What a nanobody needs to cover a helix and loop of a RelE/StbE toxin

The surface covered here is the side of a helix, lined with aromatic and small residues, together with a nearby strand end and the polar loop that follows it. It belongs to a RelE/StbE family addiction module toxin from Coriobacteriia, and the binder is a nanobody (VHH). All structures and outcomes below are computed predictions about the interface, not measurements.

Target sequence: MACRVKIQPTASKELEGIVAYLSSFGPNTAASFLDEWENALERLREESIIHRLSRFDILARLGYCTILIKGYIALYFIEDGDVIIAHLFHQSQDYANIVLNGI

Starting nanobody: EVQLVESGGGLVQAGGSLRLSCAASGFTFSGYSMGWYRQAPGKQRVVVASIFGDGTTNYPDSVKGRFTISRDNAKNTVYLQMNSLKPEDTAVYYCAKHSGGYPWIVDHWGQGTQVTVSS

Here is the predicted structure of the unmutated complex.
């Protein structure tokens, strides 16, 4: 059976914010992002996916992996074979510091 | 203290061009998404362009192809090049700094600069 992907409340709130923001530029902008978001979820469910640790040492030591989605980075970890998406940031943000300040 | 100072507004005939500038200080400029917003009388303030620190841009359809946002991180300045201006572009234009945690939230506004497009 393929892995389950679960989305934590923090990541869901971040996703809603990103979609609302992109929608302010038009429906095609938001739809294009949502298509890539769904594609990323499908890739994360595949047993063959290679999970890449964060390039930031502190996040990697906490067990965070990353996947890129149209310029946004999802931070996730693996729990009992399930993918748990914890955060969603734009790749240009200082998200390592944001996560550390929130912990 | 974060400061955003717009300039370059004025009166222009329809079909003309203007270039707005926003000088930023009080924060690490390259680390933040910036935006241009406009507010016509009696209307809500709306986004007309955004740019991330990596240069990624977004525009609503109403200005796409006519407006170009850019940034110069060495000068801490964001620009809006407005071409093919129309009377409906008449508004106060505001420079905005987005939040570092939530780049869809504006945490600081400039004072605004008036753009008036005559027929």
């Amino acid at each position: 059976m393929a892995c389950r992907v679960k989305i934590q409340p923090t990541a869901s709130k971040e996703l809603e914010g990103i979609v609302a923001y992109l929608s302010s530029f038009g429906p095609n902008t938001a739809a294009s992002f949502l298509d890539e978001w769904e594609n990323a979820l499908e890739r994360l469910r595949e047993e063959s996916i290679i999970h890449r640790l964060s390039r930031f040492d502190i996040l990697a030591r906490l067990g965070y992996c990353t996947i890129l989605i149209k310029g946004y980075i999802a931070l996730y970890f693996i729990e009992d074979g399930d993918v748990i998406i914890a955060h969603l940031f734009h790749q240009s943000q200082d998200y390592a510091n944001i996560v550390l300040n929130g912990i | 203290e974060v400061q955003l100072v717009e300039s370059g507004g004025g009166l222009v005939q329809a079909g003309g061009s203007l270039r707005l500038s926003c000088a930023a200080s009080g924060f690490t400029f390259s680390g933040y998404s910036m935006g241009w917003y406009r507010q016509a009388p009696g209307k809500q303030r709306v986004v007309v362009a955004s740019i991330f620190g990596d240069g990624t841009t977004n525009y609503p359809d109403s200005v796409k192809g006519r407006f170009t946002i850019s940034r110069d991180n060495a000068k801490n300045t964001v620009y809006l090049q407005m071409n093919s201006l129309k009377p409906e572009d008449t508004a106060v234009y505001y420079c905005a700094k987005h939040s570092g945690g939530y780049p869809w939230i504006v945490d600081h506004w400039g004072q605004g600069t008036q753009v008036t497009v005559s027929s």

Numbering runs sequentially along each chain and follows no antibody scheme. In the starting model, the nanobody's framework residues V47 and P60 and CDR2 residues S50 and N58 gather around target F25, and S50 also hydrogen bonds to target Y21. Binder F52 lies against target Y21 and H90, while binder D54 reaches the loop at Q91 and S92. In CDR3, W104 covers the target helix, and G100, G101 and P103 meet target Q93. This design is the first running best, and each trial modifies the running best and is compared with it.

Trial 1 makes the substitutions D54Y and Y102V, and the result is expected to be a much weaker binder. Binder D54 had hydrogen bonded to target Q91 and rested against S92, whereas binder Y102 only grazed target E14. The variant cannot be placed reliably on the target, so its new contacts are unknown. A large ring may fit poorly where a short polar group meets the loop, but either substitution could be responsible.

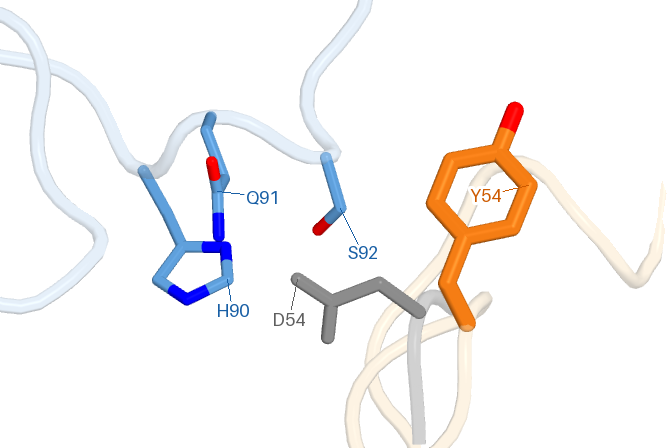
D54Y, overlaid on the earlier pose near target H90, Q91 and S92, with the old side chain in gray, the new one in orange and target residues in blue. The close-ups each come from a single predicted structure, whose polar contacts are dashed; the text goes by what most predictions agree on, which may be fewer bonds.

Trial 2 combines Y102S and W104Y in CDR3, giving what is expected to be a stronger binder. Y104 keeps the tryptophan's contacts with target G17, I18 and Y21 and also reaches Y72. S102 makes no lasting contact, and the backbone hydrogen bonds from binder G100 and G101 to target Q93 drop out. The smaller ring may fit better between helix and strand, although removing the nearly idle tyrosine at 102 could also matter. Both substitutions are carried forward.

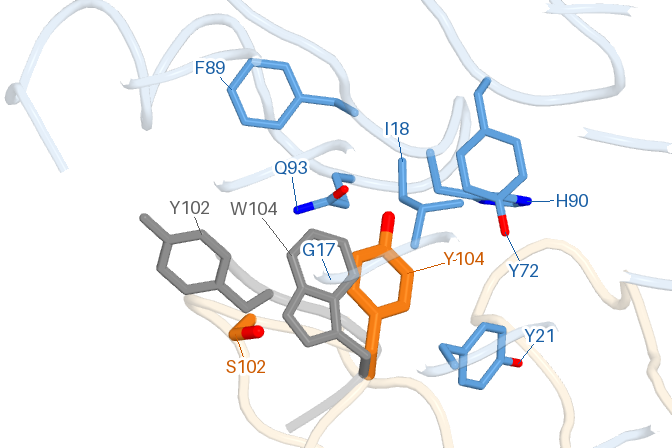
W104Y and Y102S, with target G17, I18, Y21, Y72 and Q93.

Trial 3 tries F52S with P103L, and a far weaker binder is expected. The ring of binder F52 had spanned target Y21 and H90, and binder P103 had leaned on target Q93. No dependable pose emerges for the variant. Serine cannot fill the space of a ring, and losing proline may loosen CDR3, so both are plausible causes.

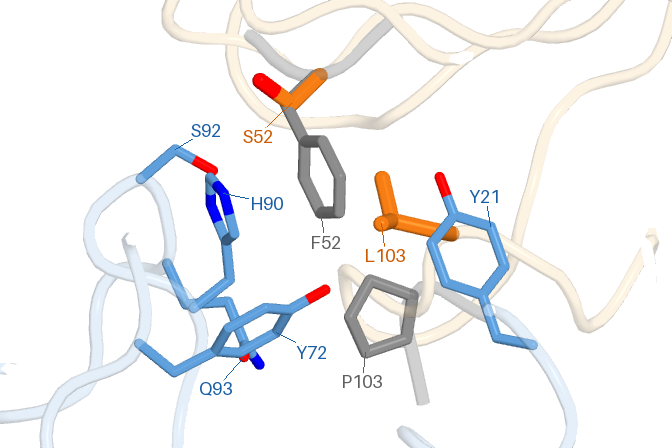
F52S and P103L, overlaid on the earlier pose beside target Y21, H90 and Q93.

In trial 4, D54T and Y59N are expected to make the nanobody a much weaker binder. Of these CDR2 residues, D54 had held target Q91 and S92, while Y59 only brushed target F25. The model settles on no clear placement afterwards. Threonine is polar, but it is uncharged and branches near the backbone, so it may be unable to stand in for aspartate at the loop.

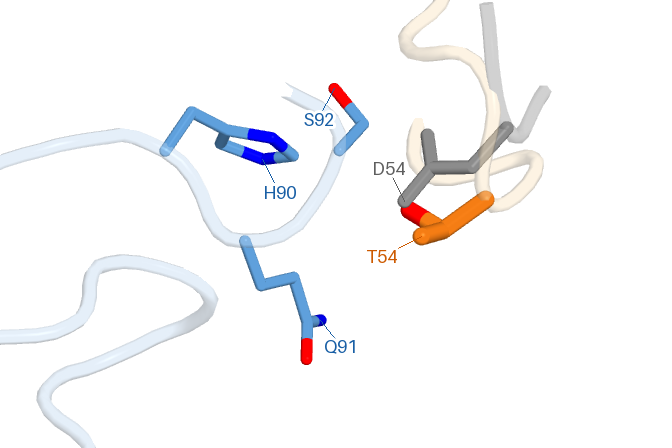
D54T next to target H90, Q91 and S92.

Trial 5 changes adjacent residues with G53D and D54N, and this variant too is expected to bind far more weakly. Binder G53 had been in marginal contact with target S92, beside the hydrogen bond from D54 to target Q91, and the new arrangement is too uncertain to read. Asparagine keeps roughly the shape of aspartate, so the trouble could be the relocated charge or a side chain crowding a turn that suits glycine.

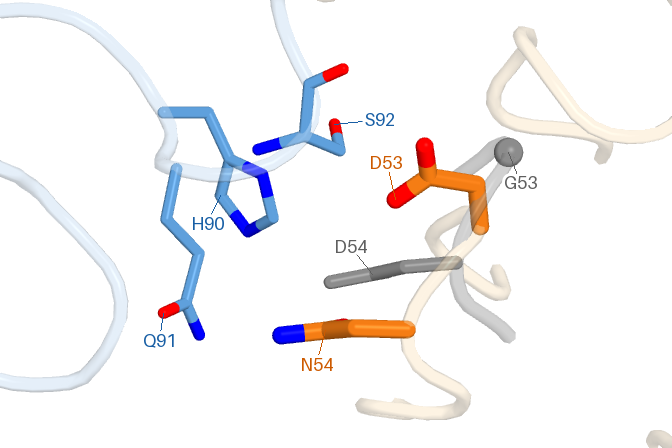
G53D and D54N alongside target H90, Q91 and S92.

Trial 6 pairs F52S with Y59W, and the prediction is a much weaker binder. The aromatic contact of binder F52 with target Y21 and H90 is again removed, and no trustworthy pose remains. A larger ring at 59, on the fringe of target F25, evidently does not compensate. Sharing F52S with trial 3 makes that substitution the likelier cause.

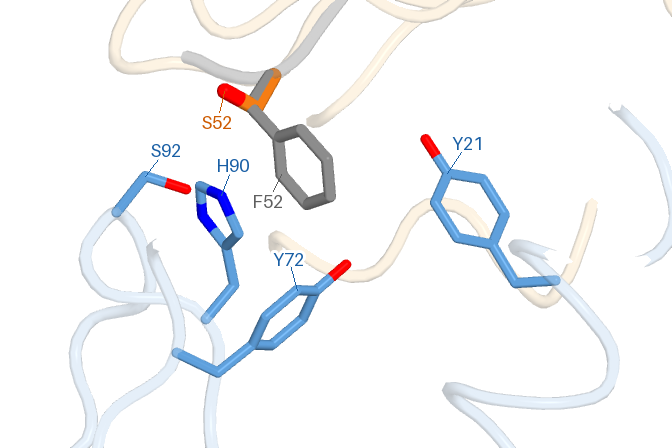
F52S, overlaid on the earlier pose among target Y21, Y72, H90 and S92.

With S50L and F52N, trial 7 is expected to yield a far weaker binder. Binder S50 had hydrogen bonded to target Y21 while touching F25, and binder F52 had also pressed on Y21. Leucine has no hydroxyl for that bond and asparagine offers little nonpolar surface. The variant has no well-defined position on the target, plausibly because the hold on Y21 is disturbed at both places.

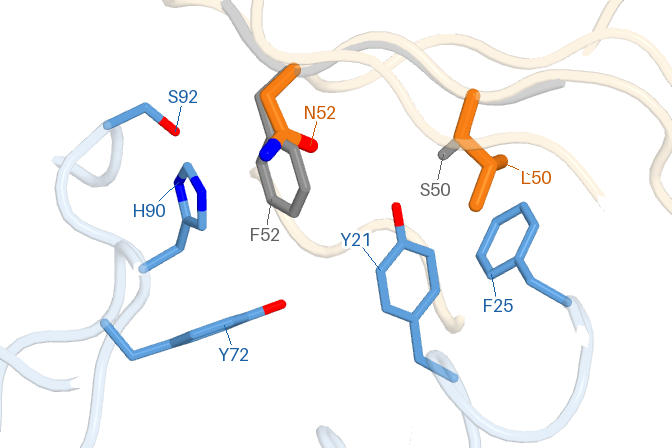
S50L and F52N, overlaid on the earlier pose with target Y21, F25 and H90.

Trial 8 introduces S50V and Y104I, and predicted binding is much weaker. Valine cannot reproduce the hydrogen bond from binder S50 to target Y21. Isoleucine replaces a ring that had stretched across target G17, I18, Y21 and Y72. With no reliable structure to inspect, one can only infer that the missing hydroxyl or the shape of these branched side chains suits the helix poorly.

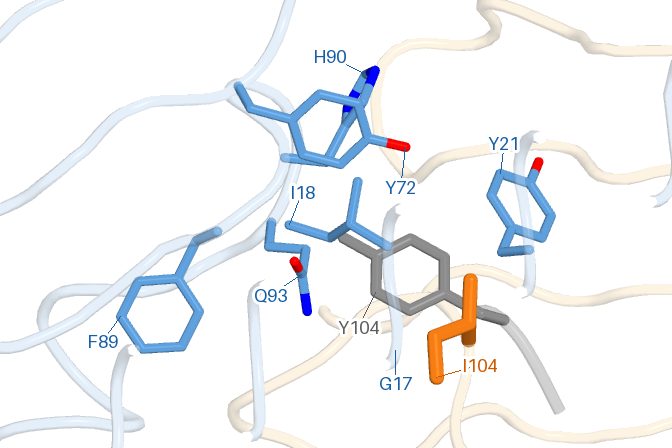
Y104I facing target G17, I18, Y21 and Y72.

Trial 9, S50F plus F52T, is likewise expected to be a much weaker binder. In effect it moves the ring from binder position 52, where it met target Y21 and H90, to position 50, where serine sat against target Y21 and F25. The complex no longer takes a convincing shape. An aromatic residue somewhere in CDR2 does not seem to be enough, and position 50 may lack room for one.

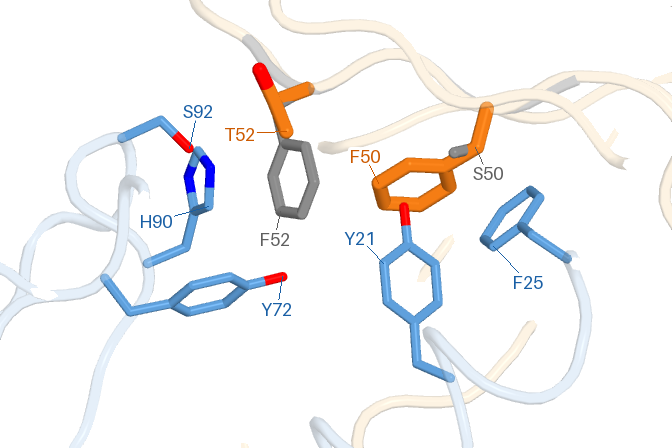
S50F and F52T, overlaid on the earlier pose near target Y21, F25 and H90.

Trial 10 makes F52L and Y59F, and the expected result is a far weaker binder, again without a credible pose. Both substitutions are chemically mild. Position 59, which hardly reached target F25, loses only a hydroxyl, and position 52 stays hydrophobic. This suggests that target Y21 and H90 favor a flat aromatic face over an aliphatic one, although F52L is not tested alone. The running best is still the design from trial 2.

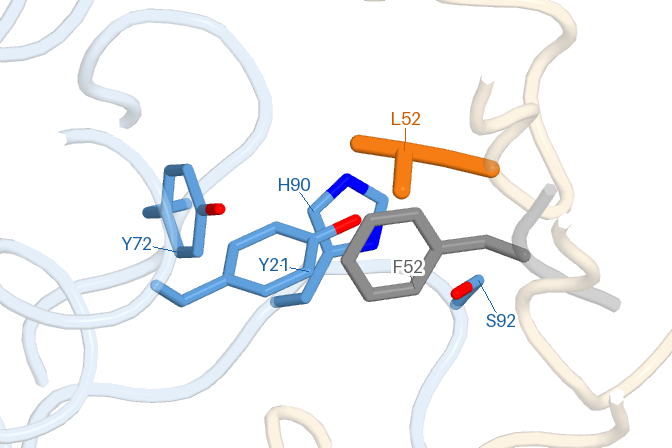
F52L with target Y21, Y72, H90 and S92.

Trial 11 brings in S33L and Y104S, and the variant is expected to be a stronger binder. In CDR1, S33 had no consistent contact, whereas L33 reaches target Y21. Binder S104 gives up target I18 and Y72, keeps G17 and Y21, and adds A20. Nearby, binder P103 moves from target Q93 to G17 and I18, and binder F52 picks up Q93. A reasonable reading is that leucine buries more of Y21 while the small serine lets proline settle onto the helix. Their shares cannot be separated, and both join the running best.

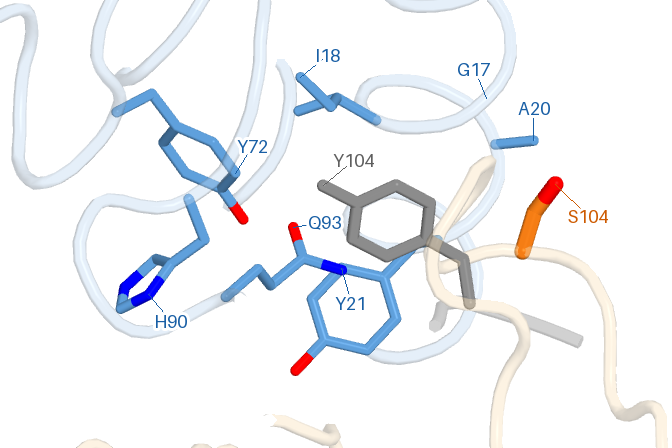
Y104S beside target G17, I18, A20, Y21 and Y72.

Trial 12 tests G100E and S104W, with essentially no change in expected binding strength. W104 covers target E14, G17, I18 and Y21, but binder P103 retreats from the helix to target Q93, which binder F52 no longer touches. The large ring and the proline appear to be alternative ways of covering the same patch. E100 makes a backbone hydrogen bond to target Q93, as G100 again does in the running best, but it puts a negative charge near target D94, which might offset some gain. Neither substitution is kept.

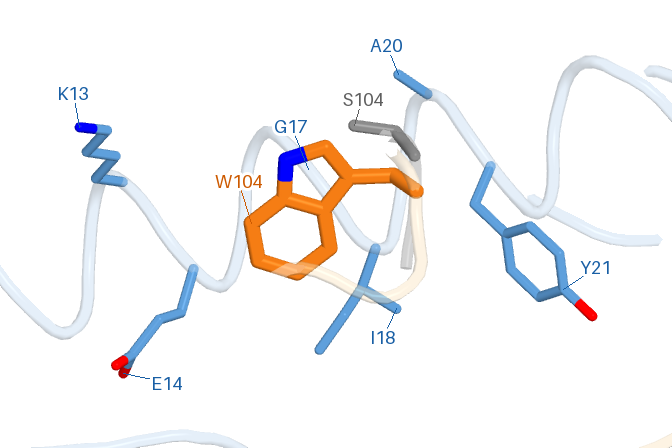
S104W along target E14, G17, I18, A20 and Y21.

After G31R and Y59D in trial 13, the nanobody is expected to bind about as strongly as the running best. In CDR1, G31 had a backbone-to-backbone hydrogen bond with target D94, and R31 instead lies against that residue and forms a salt bridge. Binder D59 only skims target F25, as the tyrosine did, and binder F52 loses target Q93. A salt bridge at the rim competes with water, which may explain the lack of net benefit. The apparent tolerance at 59 also points toward positions 52 and 54 as the causes in trials 4, 6 and 10. The running best stays unchanged.

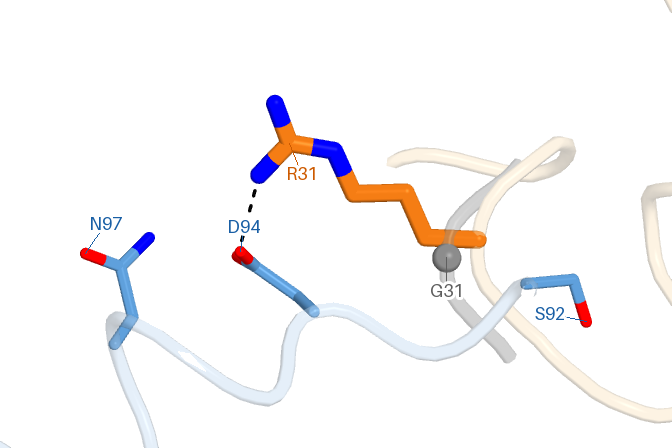
G31R near target S92, D94 and N97.

Trial 14 makes F52Y and S99K, and a stronger binder is expected. Y52 retains the contacts with target Y21, H90 and Q93, and now both touches and hydrogen bonds to target Y72. In CDR3, K99 stays at the very edge of target Q93, as serine did. The contacts point to the tyrosine, which preserves the ring that earlier substitutions removed and adds a hydroxyl with a partner in reach, though a contribution from lysine is not excluded. Both are carried forward.

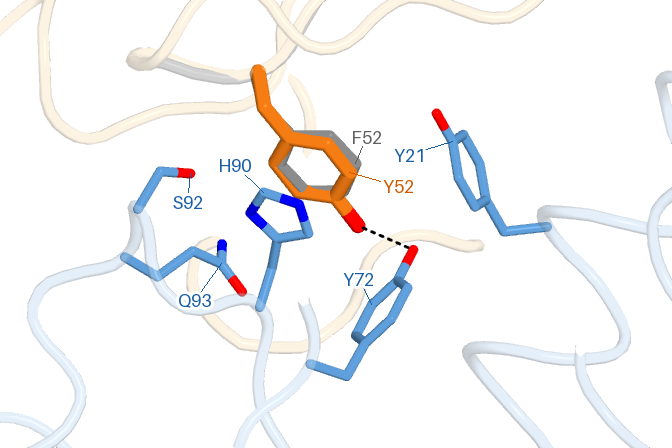
F52Y among target Y21, Y72, H90 and Q93.

Trial 15 applies L33I and the reversion Y52F, which together are expected to give a much weaker binder. I33 loses steady contact with target Y21. F52 keeps target Y21 and H90 but loses Q93 and Y72, hydrogen bond included. Binder H98 comes into contact with Y21 without making up the difference. Since phenylalanine served in earlier running bests, the size of the drop suggests that isoleucine, branching closer to the backbone than leucine, adds a cost of its own.

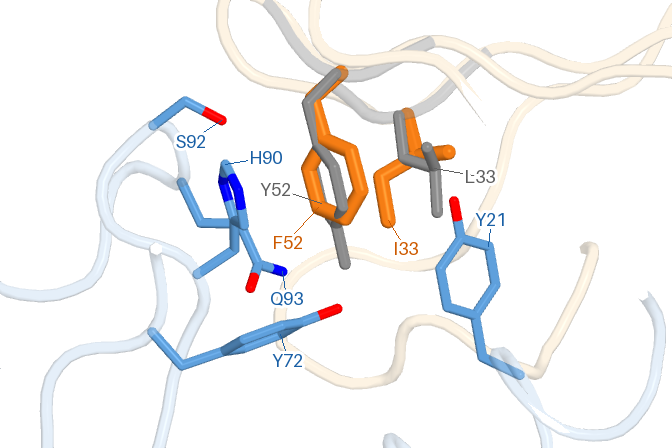
Y52F and L33I, with target Y21, Y72, H90 and Q93.

Trial 16 uses L33V and S104N, and the design is expected to be a far weaker binder. The shorter V33 scarcely reaches target Y21, and binder H98 again moves against that ring. N104 keeps the serine's contacts with target G17 and Y21 and also touches A20, which serine no longer does in the running best. The contacts show no loss at 104, so the likelier cause, in line with trial 15, is poorer coverage of Y21 from position 33.

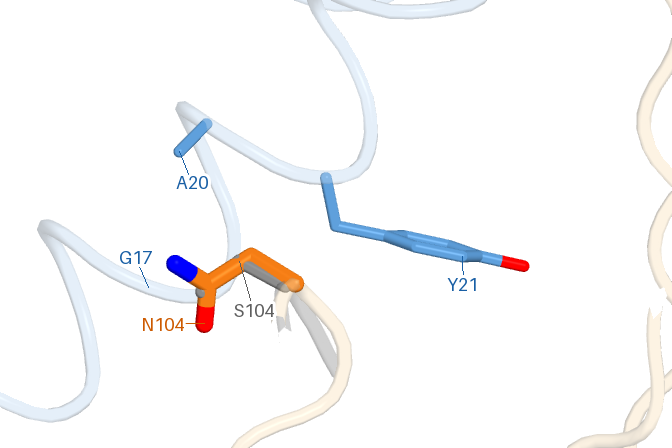
S104N against target G17, A20 and Y21.

The best design overall is the one from trial 14. It carries S33L, F52Y, S99K, Y102S and W104S relative to the start, has a confidently modelled interface, and is expected to be a much stronger binder than the starting nanobody.

Final sequence: EVQLVESGGGLVQAGGSLRLSCAASGFTFSGYLMGWYRQAPGKQRVVVASIYGDGTTNYPDSVKGRFTISRDNAKNTVYLQMNSLKPEDTAVYYCAKHKGGSPSIVDHWGQGTQVTVSS

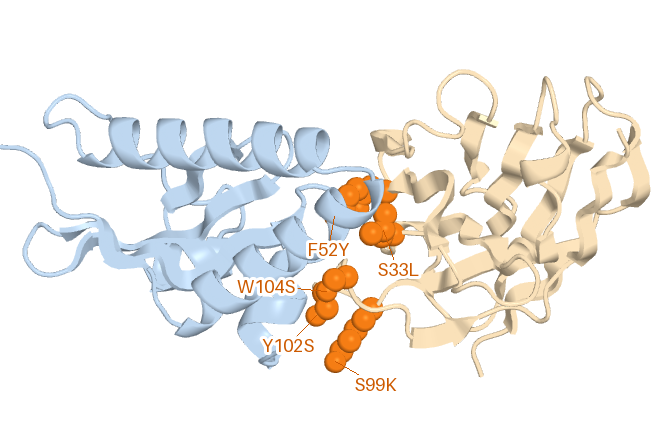
The whole final complex, with the target in pale blue, the binder in pale orange and the side chains that differ from the start as orange spheres.

The predictions favor a binder that surrounds target Y21. On the nanobody, that means leucine at 33 to reach the ring, small polar S50 and N58 to hydrogen bond with it, and an aromatic residue at 52, preferably tyrosine, which also engages target Y72, H90 and Q93. Framework V47 and P60 cover target F25, although they, like N58, are never varied. Aspartate is favored at binder position 54, beside the polar loop. In CDR3, P103 with a small S104 covers the helix around target G17, I18 and Y21, and an aromatic residue at 104 can also serve.

The predictions argue against non-aromatic residues at binder position 52, hydrophobic replacements at 50, isoleucine or valine at 33, and replacing D54, with the caution that each of these lessons comes from paired substitutions. Adding charge of either sign near target D94 shows no net predicted benefit. The modelled gains go with closer coverage of target Y21 and its neighbors.